# Nanobody mutations at a bacterial Nudix hydrolase surface

A histidine in a loop of the target, a bacterial Nudix hydrolase domain-containing protein, lay among side chains from all three complementarity-determining regions (CDRs) of the starting nanobody. All structures and outcomes below were computed by structure prediction, and none was measured in an assay.

Target sequence: MSFHYVVRSVVLSENQLLAVRVVGDDKFFLPGGHIEFGEPAKHALRREFQEELGITADVGAFLGAVENEWMEKSERQCEVNLLFTASSPNLVASELVISKEPHLEFLWLPLTEQGLASLYPPSLRTWLVSLAGQKINLENTELVAFWGSDLVKGN

Starting nanobody: QVQLAETGGGLVQPGGARTLSCAASESDFSKLIMGWYRQAPGKPRELVAEILIDGRTYYGDSLKGRFTISRDNAANTVNLQMNNLAPEDTALYYCNAIVIYRFGHRRYWGQGTQVTVSS

Predicted starting complex, target first:
Amino acid sequence: MSFHYVVRSVVLSENQLLAVRVVGDDKFFLPGGHIEFGEPAKHALRREFQEELGITADVGAFLGAVENEWMEKSERQCEVNLLFTASSPNLVASELVISKEPHLEFLWLPLTEQGLASLYPPSLRTWLVSLAGQKINLENTELVAFWGSDLVKGN
Amino acid sequence: QVQLAETGGGLVQPGGARTLSCAASESDFSKLIMGWYRQAPGKPRELVAEILIDGRTYYGDSLKGRFTISRDNAANTVNLQMNNLAPEDTALYYCNAIVIYRFGHRRYWGQGTQVTVSS
Repeated sequence: MSFHYVVRSVVLSENQLLAVRVVGDDKFFLPGGHIEFGEPAKHALRREFQEELGITADVGAFLGAVENEWMEKSERQCEVNLLFTASSPNLVASELVISKEPHLEFLWLPLTEQGLASLYPPSLRTWLVSLAGQKINLENTELVAFWGSDLVKGN
Repeated sequence: QVQLAETGGGLVQPGGARTLSCAASESDFSKLIMGWYRQAPGKPRELVAEILIDGRTYYGDSLKGRFTISRDNAANTVNLQMNNLAPEDTALYYCNAIVIYRFGHRRYWGQGTQVTVSS
């Protein structure tokens, strides 16, 4: 049984969301990756952008979390994803985002129910769509952090 | 839980050759994407080679066809044949494994093995 500690980014441009997939796969996920032992979450997200895209990302505010699970060789895997805003002058929807890692492909998805139909985990989709046309304002203390769980879907 | 152990590093003369090997602790090795990265002092880690589960291979731009990645799924190993080594190839070489899962992927690193090309 394993627990995964992961950081993910919400990168928005022109009402589109930056997503990533493994080349040849149909499923998209948010850019990011595993936080290493002793590594602060924001540092891990900056490192992943450097490794995967070769850019220095501006990692912003904490948006919330989503948890999920899967089975791997009959062993349960559980995961929590910490969600942050991220941006860079190099990340605009009018430009191709070129991966430095050949197994990854980055694409801009329309921030709509249909545009996010292949984004995982599914519990993110409605919340992300609700961000369309909004400027993320995290200086406002009235914001409630997002919480999602694929674990509760079967209940 | 993929654990990776690199072997084959060491000192080599310019123009020489060397094979790096990486053993993986994974019963379903054939479903891993395997690769090699390197990091020279004061430089960012860079891709050397990657081999996908279907056998397709990719190489870093600066290698000029001198390196070959291969995998042996029966032995749970990935190898990097390096030919015509030059001082600019001096670096710590890391084995890398990628596990694809339902909502993303996870990357595992080895501890690295040093290759030093004497000038």

Residues are numbered sequentially along each chain, without an antibody numbering scheme. The histidine, target H103, met binder I33, E50, L52 and I98, while the adjacent target P102 lay against binder L47, E50 and Y58. CDR3 extended toward target W70, Y120 and a cluster of glutamates. Each mutant was made from, and compared with, the best design so far.

## R107K

The CDR3 mutation R107K was predicted to boost binding greatly and was carried forward. The arginine had formed salt bridges with target E48, E52 and E101, and the lysine paired with E48, E51 and E101. Both cations suit this acidic patch. The smaller lysine head group may have fitted more easily, but the exchange of partners did not explain so large a gain.

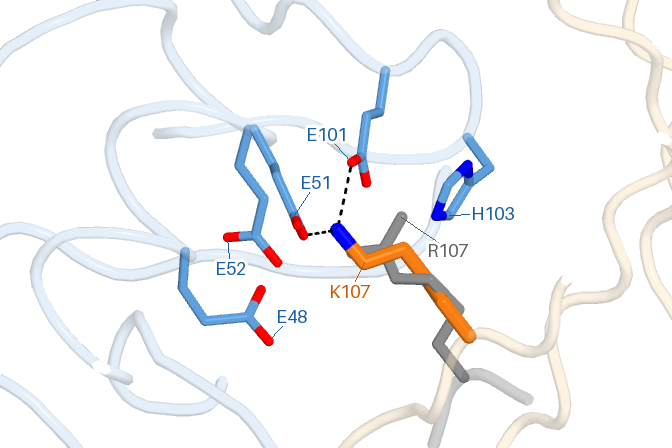
R107K is shown with target E48, E51, E52, E101 and H103, with the old side chain gray, the new one orange and target residues blue. Each close-up shows one of several predicted models, with close polar atoms joined by dashes; the text counts only contacts that most of the models share.

## Y101S

Y101S, in CDR3, was predicted to destabilize the complex severely and was discarded. The tyrosine had rested against target H4, H34 and W70, whereas serine reached only W70. New framework contacts appeared, including a salt bridge from binder R45 to target E36, although R45 also approached the like-charged target R47. Serine was probably too small to replace a ring among these aromatic residues.

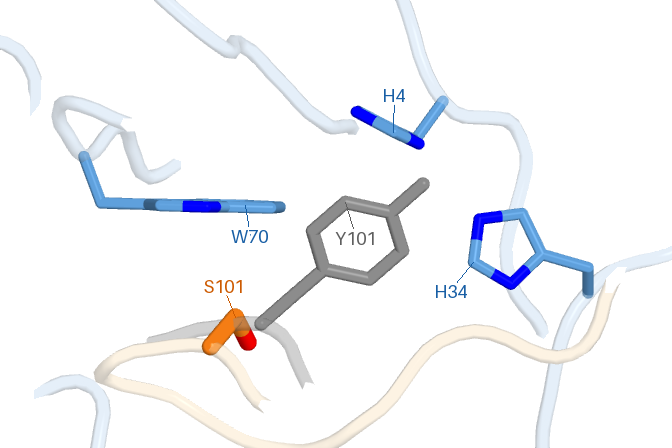
Y101S is shown with target H4, H34 and W70.

## F103L

The CDR3 mutant F103L was a poorer predicted binder and was set aside. Leucine preserved the packing against target N68 and Y120 but lost the phenylalanine's contact with P121 and its backbone hydrogen bond to R8. Neighboring binder R102 also left target W70, suggesting that the loop sat less well.

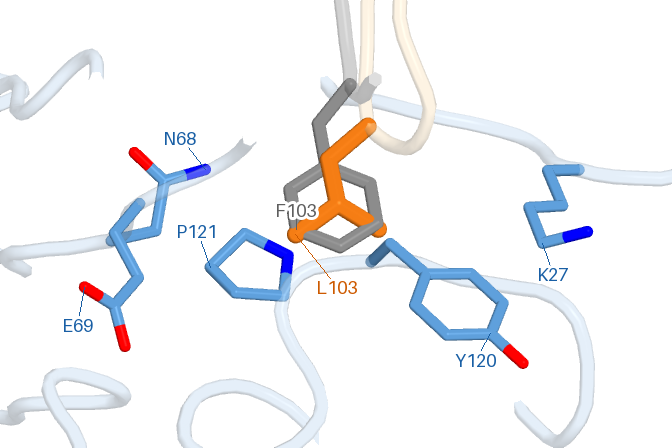
F103L is shown with target K27, N68, E69, Y120 and P121.

## I98V

Shortening a CDR3 side chain with I98V was predicted to be helpful, and the mutation was retained. Both residues packed against target H103. Valine keeps the branched, nonpolar shape with one carbon fewer and may have eased crowding around the histidine, although the contacts showed no difference.

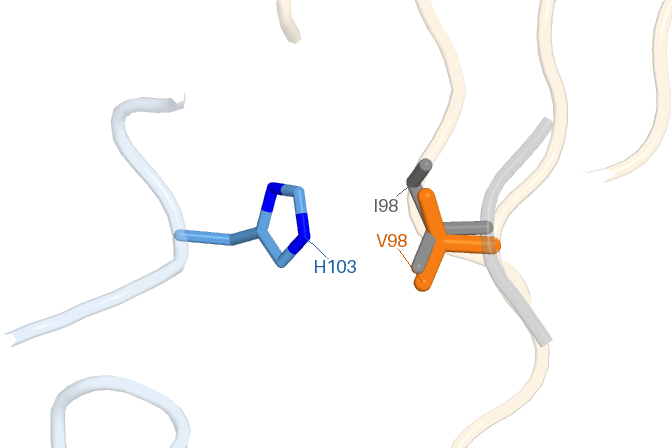
I98V is shown with target H103.

## S27K, D28S and G104L

Together, S27K and D28S in CDR1 and G104L in CDR3 were predicted to diminish binding sharply, and none was kept. Binder S27 had grazed target K73, while the lysine made no lasting contact. D28S removed a salt bridge to K73. The glycine had only brushed target R8 and F29; leucine packed against H4, V6 and H34. Lost charge pairing or a less flexible loop could have outweighed that packing, but the causes were not separable.

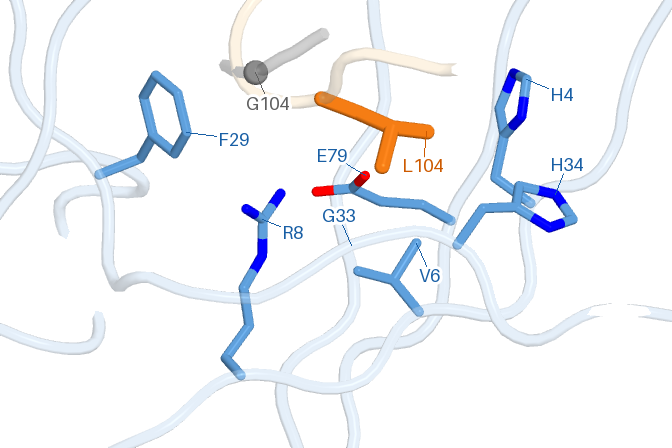
G104L is shown with target H4, V6, R8, F29, G33, H34 and E79.

## F103V

F103V left predicted binding essentially unchanged and was not adopted. Valine stayed against target Y120 but gave up P121, while binder Y101 gained contact with target E72. A ring therefore seemed dispensable at this CDR3 position. Leucine had also lost P121, so that contact alone could not explain its poorer result.

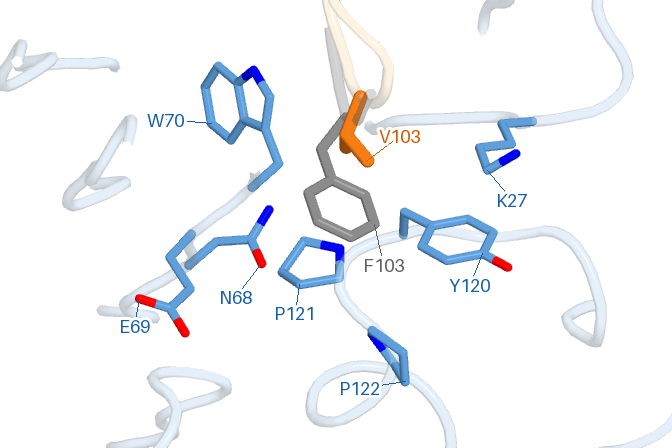
F103V is shown with target K27, N68, E69, W70, Y120, P121 and P122.

## R106N

With R106N in CDR3, the nanobody was predicted to bind worse, so arginine stayed. Asparagine maintained the packing on target H34 and added a hydrogen bond to it, and binder Y101 gained one to target E79. The contacts thus did not account for the decline. Loss of length or positive charge may have mattered.

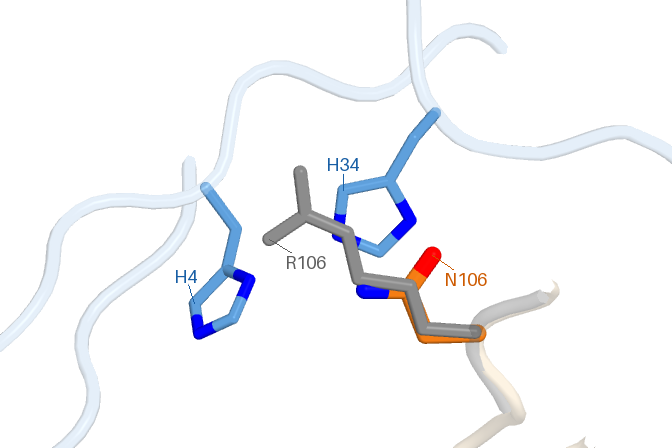
R106N is shown with target H4 and H34.

## R106K

R106K was predicted to be harmless but offered no advantage, and it was not carried forward. Lysine lay against target H34 as arginine had. Set beside the asparagine result, this suggested that a long, positive side chain suited the position, with either head group.

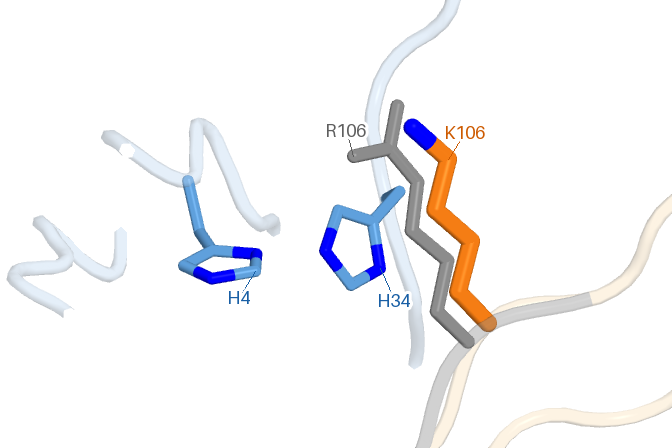
R106K is shown with target H4 and H34.

## I33E

The CDR1 mutation I33E was predicted to be very harmful and was rejected. Isoleucine had packed against target H103, which glutamate scarcely reached. Binder E50 lost its hydrogen bond to the H103 backbone, and binder D28 no longer packed on target K73. A carboxylate is costly to bury, and it probably disrupted the nonpolar lining around the histidine.

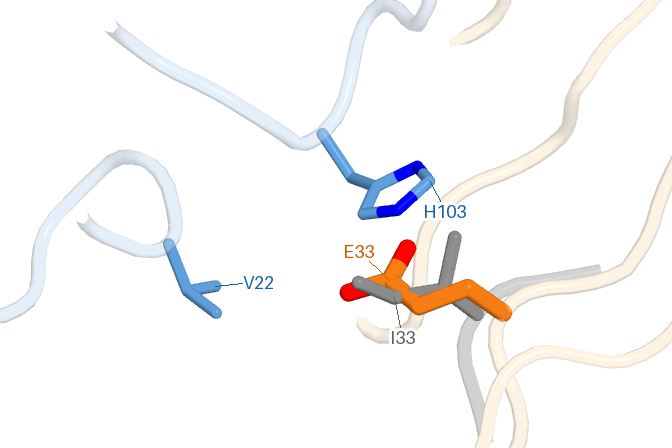
I33E is shown with target V22 and H103.

## L52F

L52F, in CDR2, was predicted to stabilize the complex and joined R107K and I98V in the best design so far. Like leucine, phenylalanine packed on target H103, perhaps offering the histidine a broader, flatter face. CDR3 also gained contacts: binder Y101 met target E72, binder R102 formed a backbone hydrogen bond to E72, and binder F103 reached target K27.

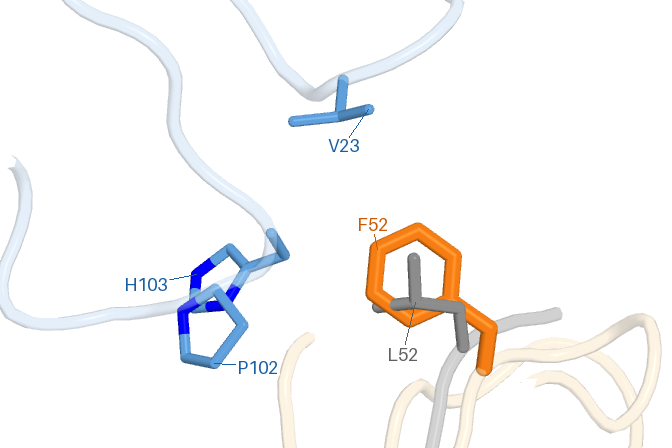
L52F is shown with target V23, P102 and H103.

## D28S, E50L and H105Y

Combining D28S (CDR1), E50L (CDR2) and H105Y (CDR3) gave a much poorer predicted binder, which was dropped. Serine again forfeited the salt bridge to target K73. Leucine retained target P102 but lost the glutamate's packing and hydrogen bonds with H103. Tyrosine kept the histidine's contact with target L104, added V22 and F29, and hydrogen-bonded to E52. The polar losses plausibly outweighed these gains, although no mutation was isolated.

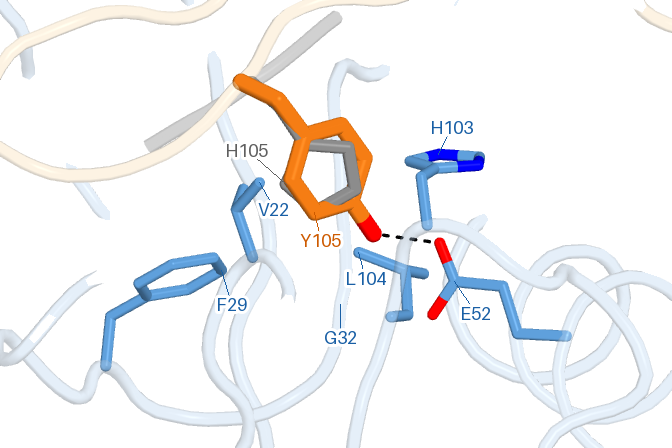
H105Y is shown with target V22, F29, G32, E52, H103 and L104.

## K107R

The reversion K107R was predicted to diminish binding greatly, so lysine remained. In this background both residues formed salt bridges with target E48, E51, E52 and E101. With arginine, however, binder Y101 and R102 lost their contacts with target E72, and binder F103 left target K27. The preference for lysine held in both directions and might reflect how CDR3 was seated, since charge pairing did not explain it.

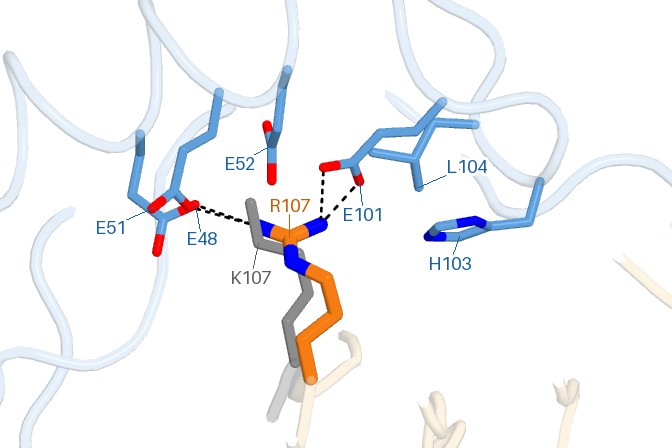
K107R is shown with target E48, E51, E52, E101, H103 and L104.

## E50Y, F52K and Y101V

A mutant carrying E50Y and F52K in CDR2 and Y101V in CDR3 was predicted to bind far worse and was abandoned. Tyrosine covered target P102 and H103 without the glutamate's hydrogen bonds, and lysine gave up the phenylalanine's contact with H103. Valine kept target W70 but lost H4 and E72. The nanobody also shifted on the target, perhaps because separate anchors were weakened at once.

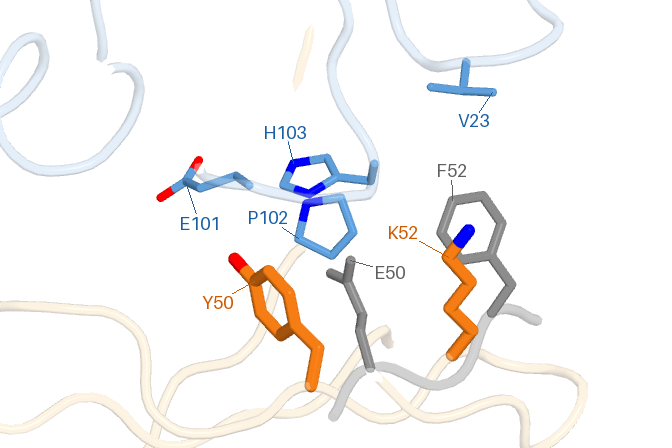
E50Y and F52K are shown with target V23, E101, P102 and H103.

## E50D, R102Q and R106V

E50D in CDR2, with R102Q and R106V in CDR3, was predicted to destabilize the complex markedly and was not retained. Aspartate kept the charge but hardly reached target P102 and H103, losing the hydrogen bonds. Glutamine moved to target K27, abandoning the arginine's contacts with W70 and E72. Valine still touched target H34 but lacked the salt bridge R106 had made to E36. The binding orientation changed, and any of these losses could have contributed.

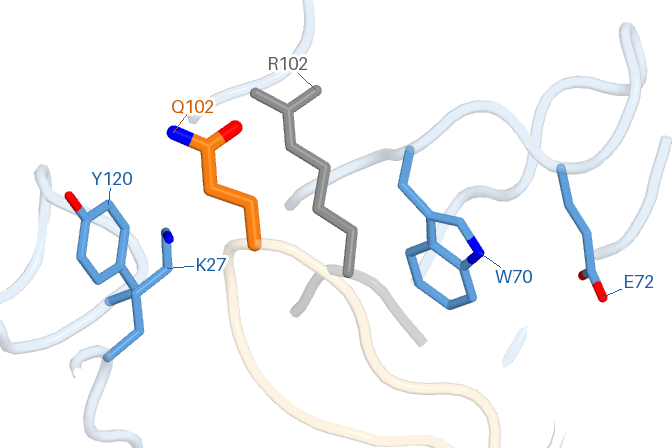
R102Q is shown with target K27, W70, E72 and Y120.

## F52L, R102Q and G104R

The combination of F52L (CDR2) with R102Q and G104R (CDR3) was predicted to be harmful and was passed over. Leucine made only marginal contact with target H103. Glutamine held target W70 but lost the backbone hydrogen bond to E72. Unlike the glycine, arginine packed on target W70 and formed a salt bridge with E79, yet it came near the positive R8. Undoing L52F might itself have explained the decline, leaving the other effects uncertain.

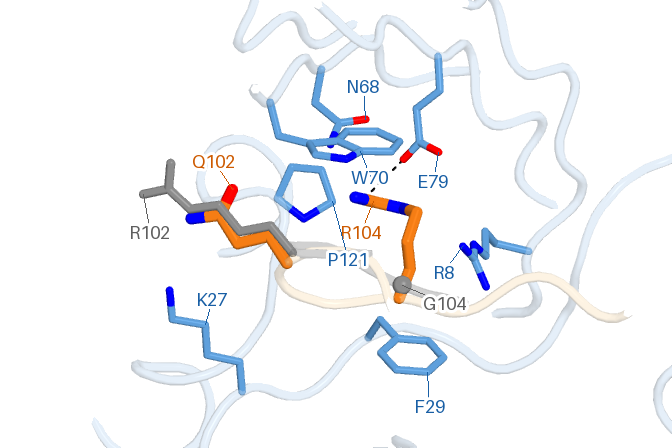
G104R and R102Q are shown with target R8, K27, F29, N68, W70, E79 and P121.

## R56K, F103V and H105R

R56K in CDR2, with F103V and H105R in CDR3, produced a better predicted binder, and all were carried forward. Neither residue at binder position 56 engaged the target steadily. Valine traded target W70 for F29 while keeping K27 and Y120. The histidine had touched only target L104; arginine added packing on V22, a hydrogen bond to H103 and salt bridges with E52 and E101, while binder K107 released E52. F103V had earlier been neutral, making H105R a plausible source of the gain, but it was never tested alone.

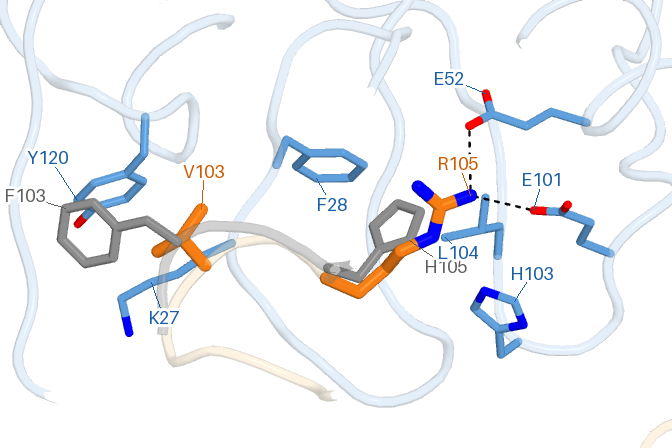
H105R and F103V are shown with target K27, F28, E52, E101, H103, L104 and Y120.

## V99G, I100V and V103Y

The CDR3 mutations V99G, I100V and V103Y together made little difference to predicted binding and were not adopted. Binder position 99 remained out of steady contact, and position 100 still packed on target V22. Tyrosine kept target Y120, exchanged K27 and F29 for N68, W70 and P121, and made a backbone hydrogen bond to R8. Losses elsewhere, including the salt bridge from binder D28 to target K73, may have offset these gains.

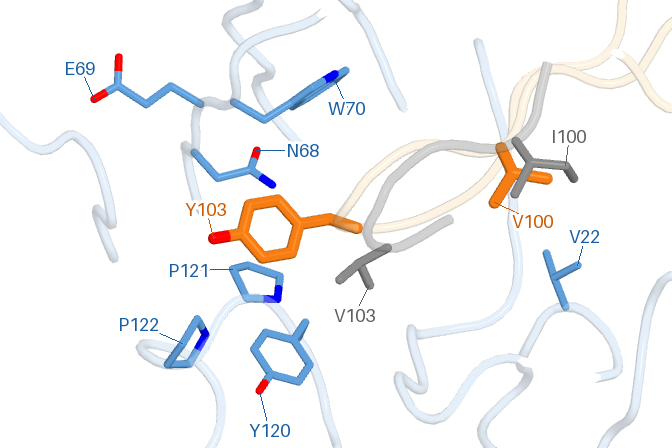
V103Y and I100V are shown with target V22, N68, E69, W70, Y120, P121 and P122.

## Y101S in the updated background

Y101S was again predicted to bind much worse, and tyrosine was kept. Serine retained target W70 but lost H4 and E72. Binder I33 also lost its packing on target H103, and binder K107 its packing on target E101, suggesting that the ring helped position the wider interface.

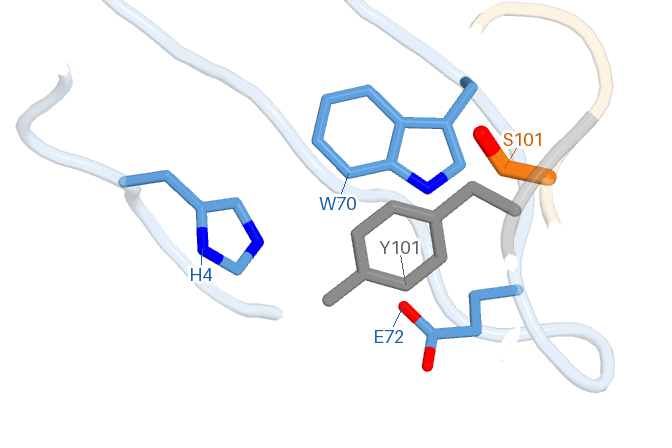
Y101S is shown with target H4, W70 and E72.

## Final design and target preferences

The best design overall carried L52F, R56K, I98V, F103V, H105R and R107K. It was predicted to bind far better than the starting nanobody, and its interface was modelled with confidence.

Final nanobody: QVQLAETGGGLVQPGGARTLSCAASESDFSKLIMGWYRQAPGKPRELVAEIFIDGKTYYGDSLKGRFTISRDNAANTVNLQMNNLAPEDTALYYCNAVVIYRVGRRKYWGQGTQVTVSS

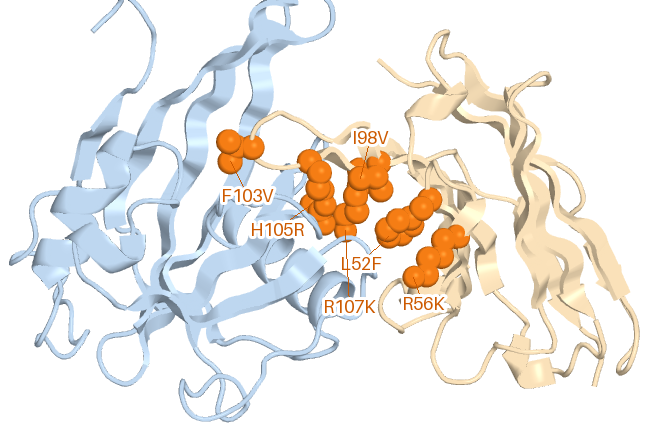
The whole final complex is shown with the target pale blue, the binder pale orange and side chains that differ from the start as orange spheres.

Around target P102 and H103, the predictions favored a nonpolar lining of binder I33, F52 and V98, with E50 supplying hydrogen bonds. At the acidic patch of target E48, E51, E52 and E101, they favored lysine specifically at binder position 107 and, less certainly, arginine at 105. Near target H4 and W70, they favored the large ring of binder Y101. Binder position 106, beside target H34, accepted either arginine or lysine, while position 103, beside target Y120, tolerated valine or phenylalanine better than leucine.

The predictions disfavored glutamate at binder position 33, serine at 101, asparagine at 106 and arginine at 107. Replacing binder E50, G104 or D28, the partner of target K73, also accompanied poorer predicted binding every time, although only in combined mutants. Added contacts did not reliably improve the predictions, which favored preserving the fit around target H103 and the charge pairing beside it.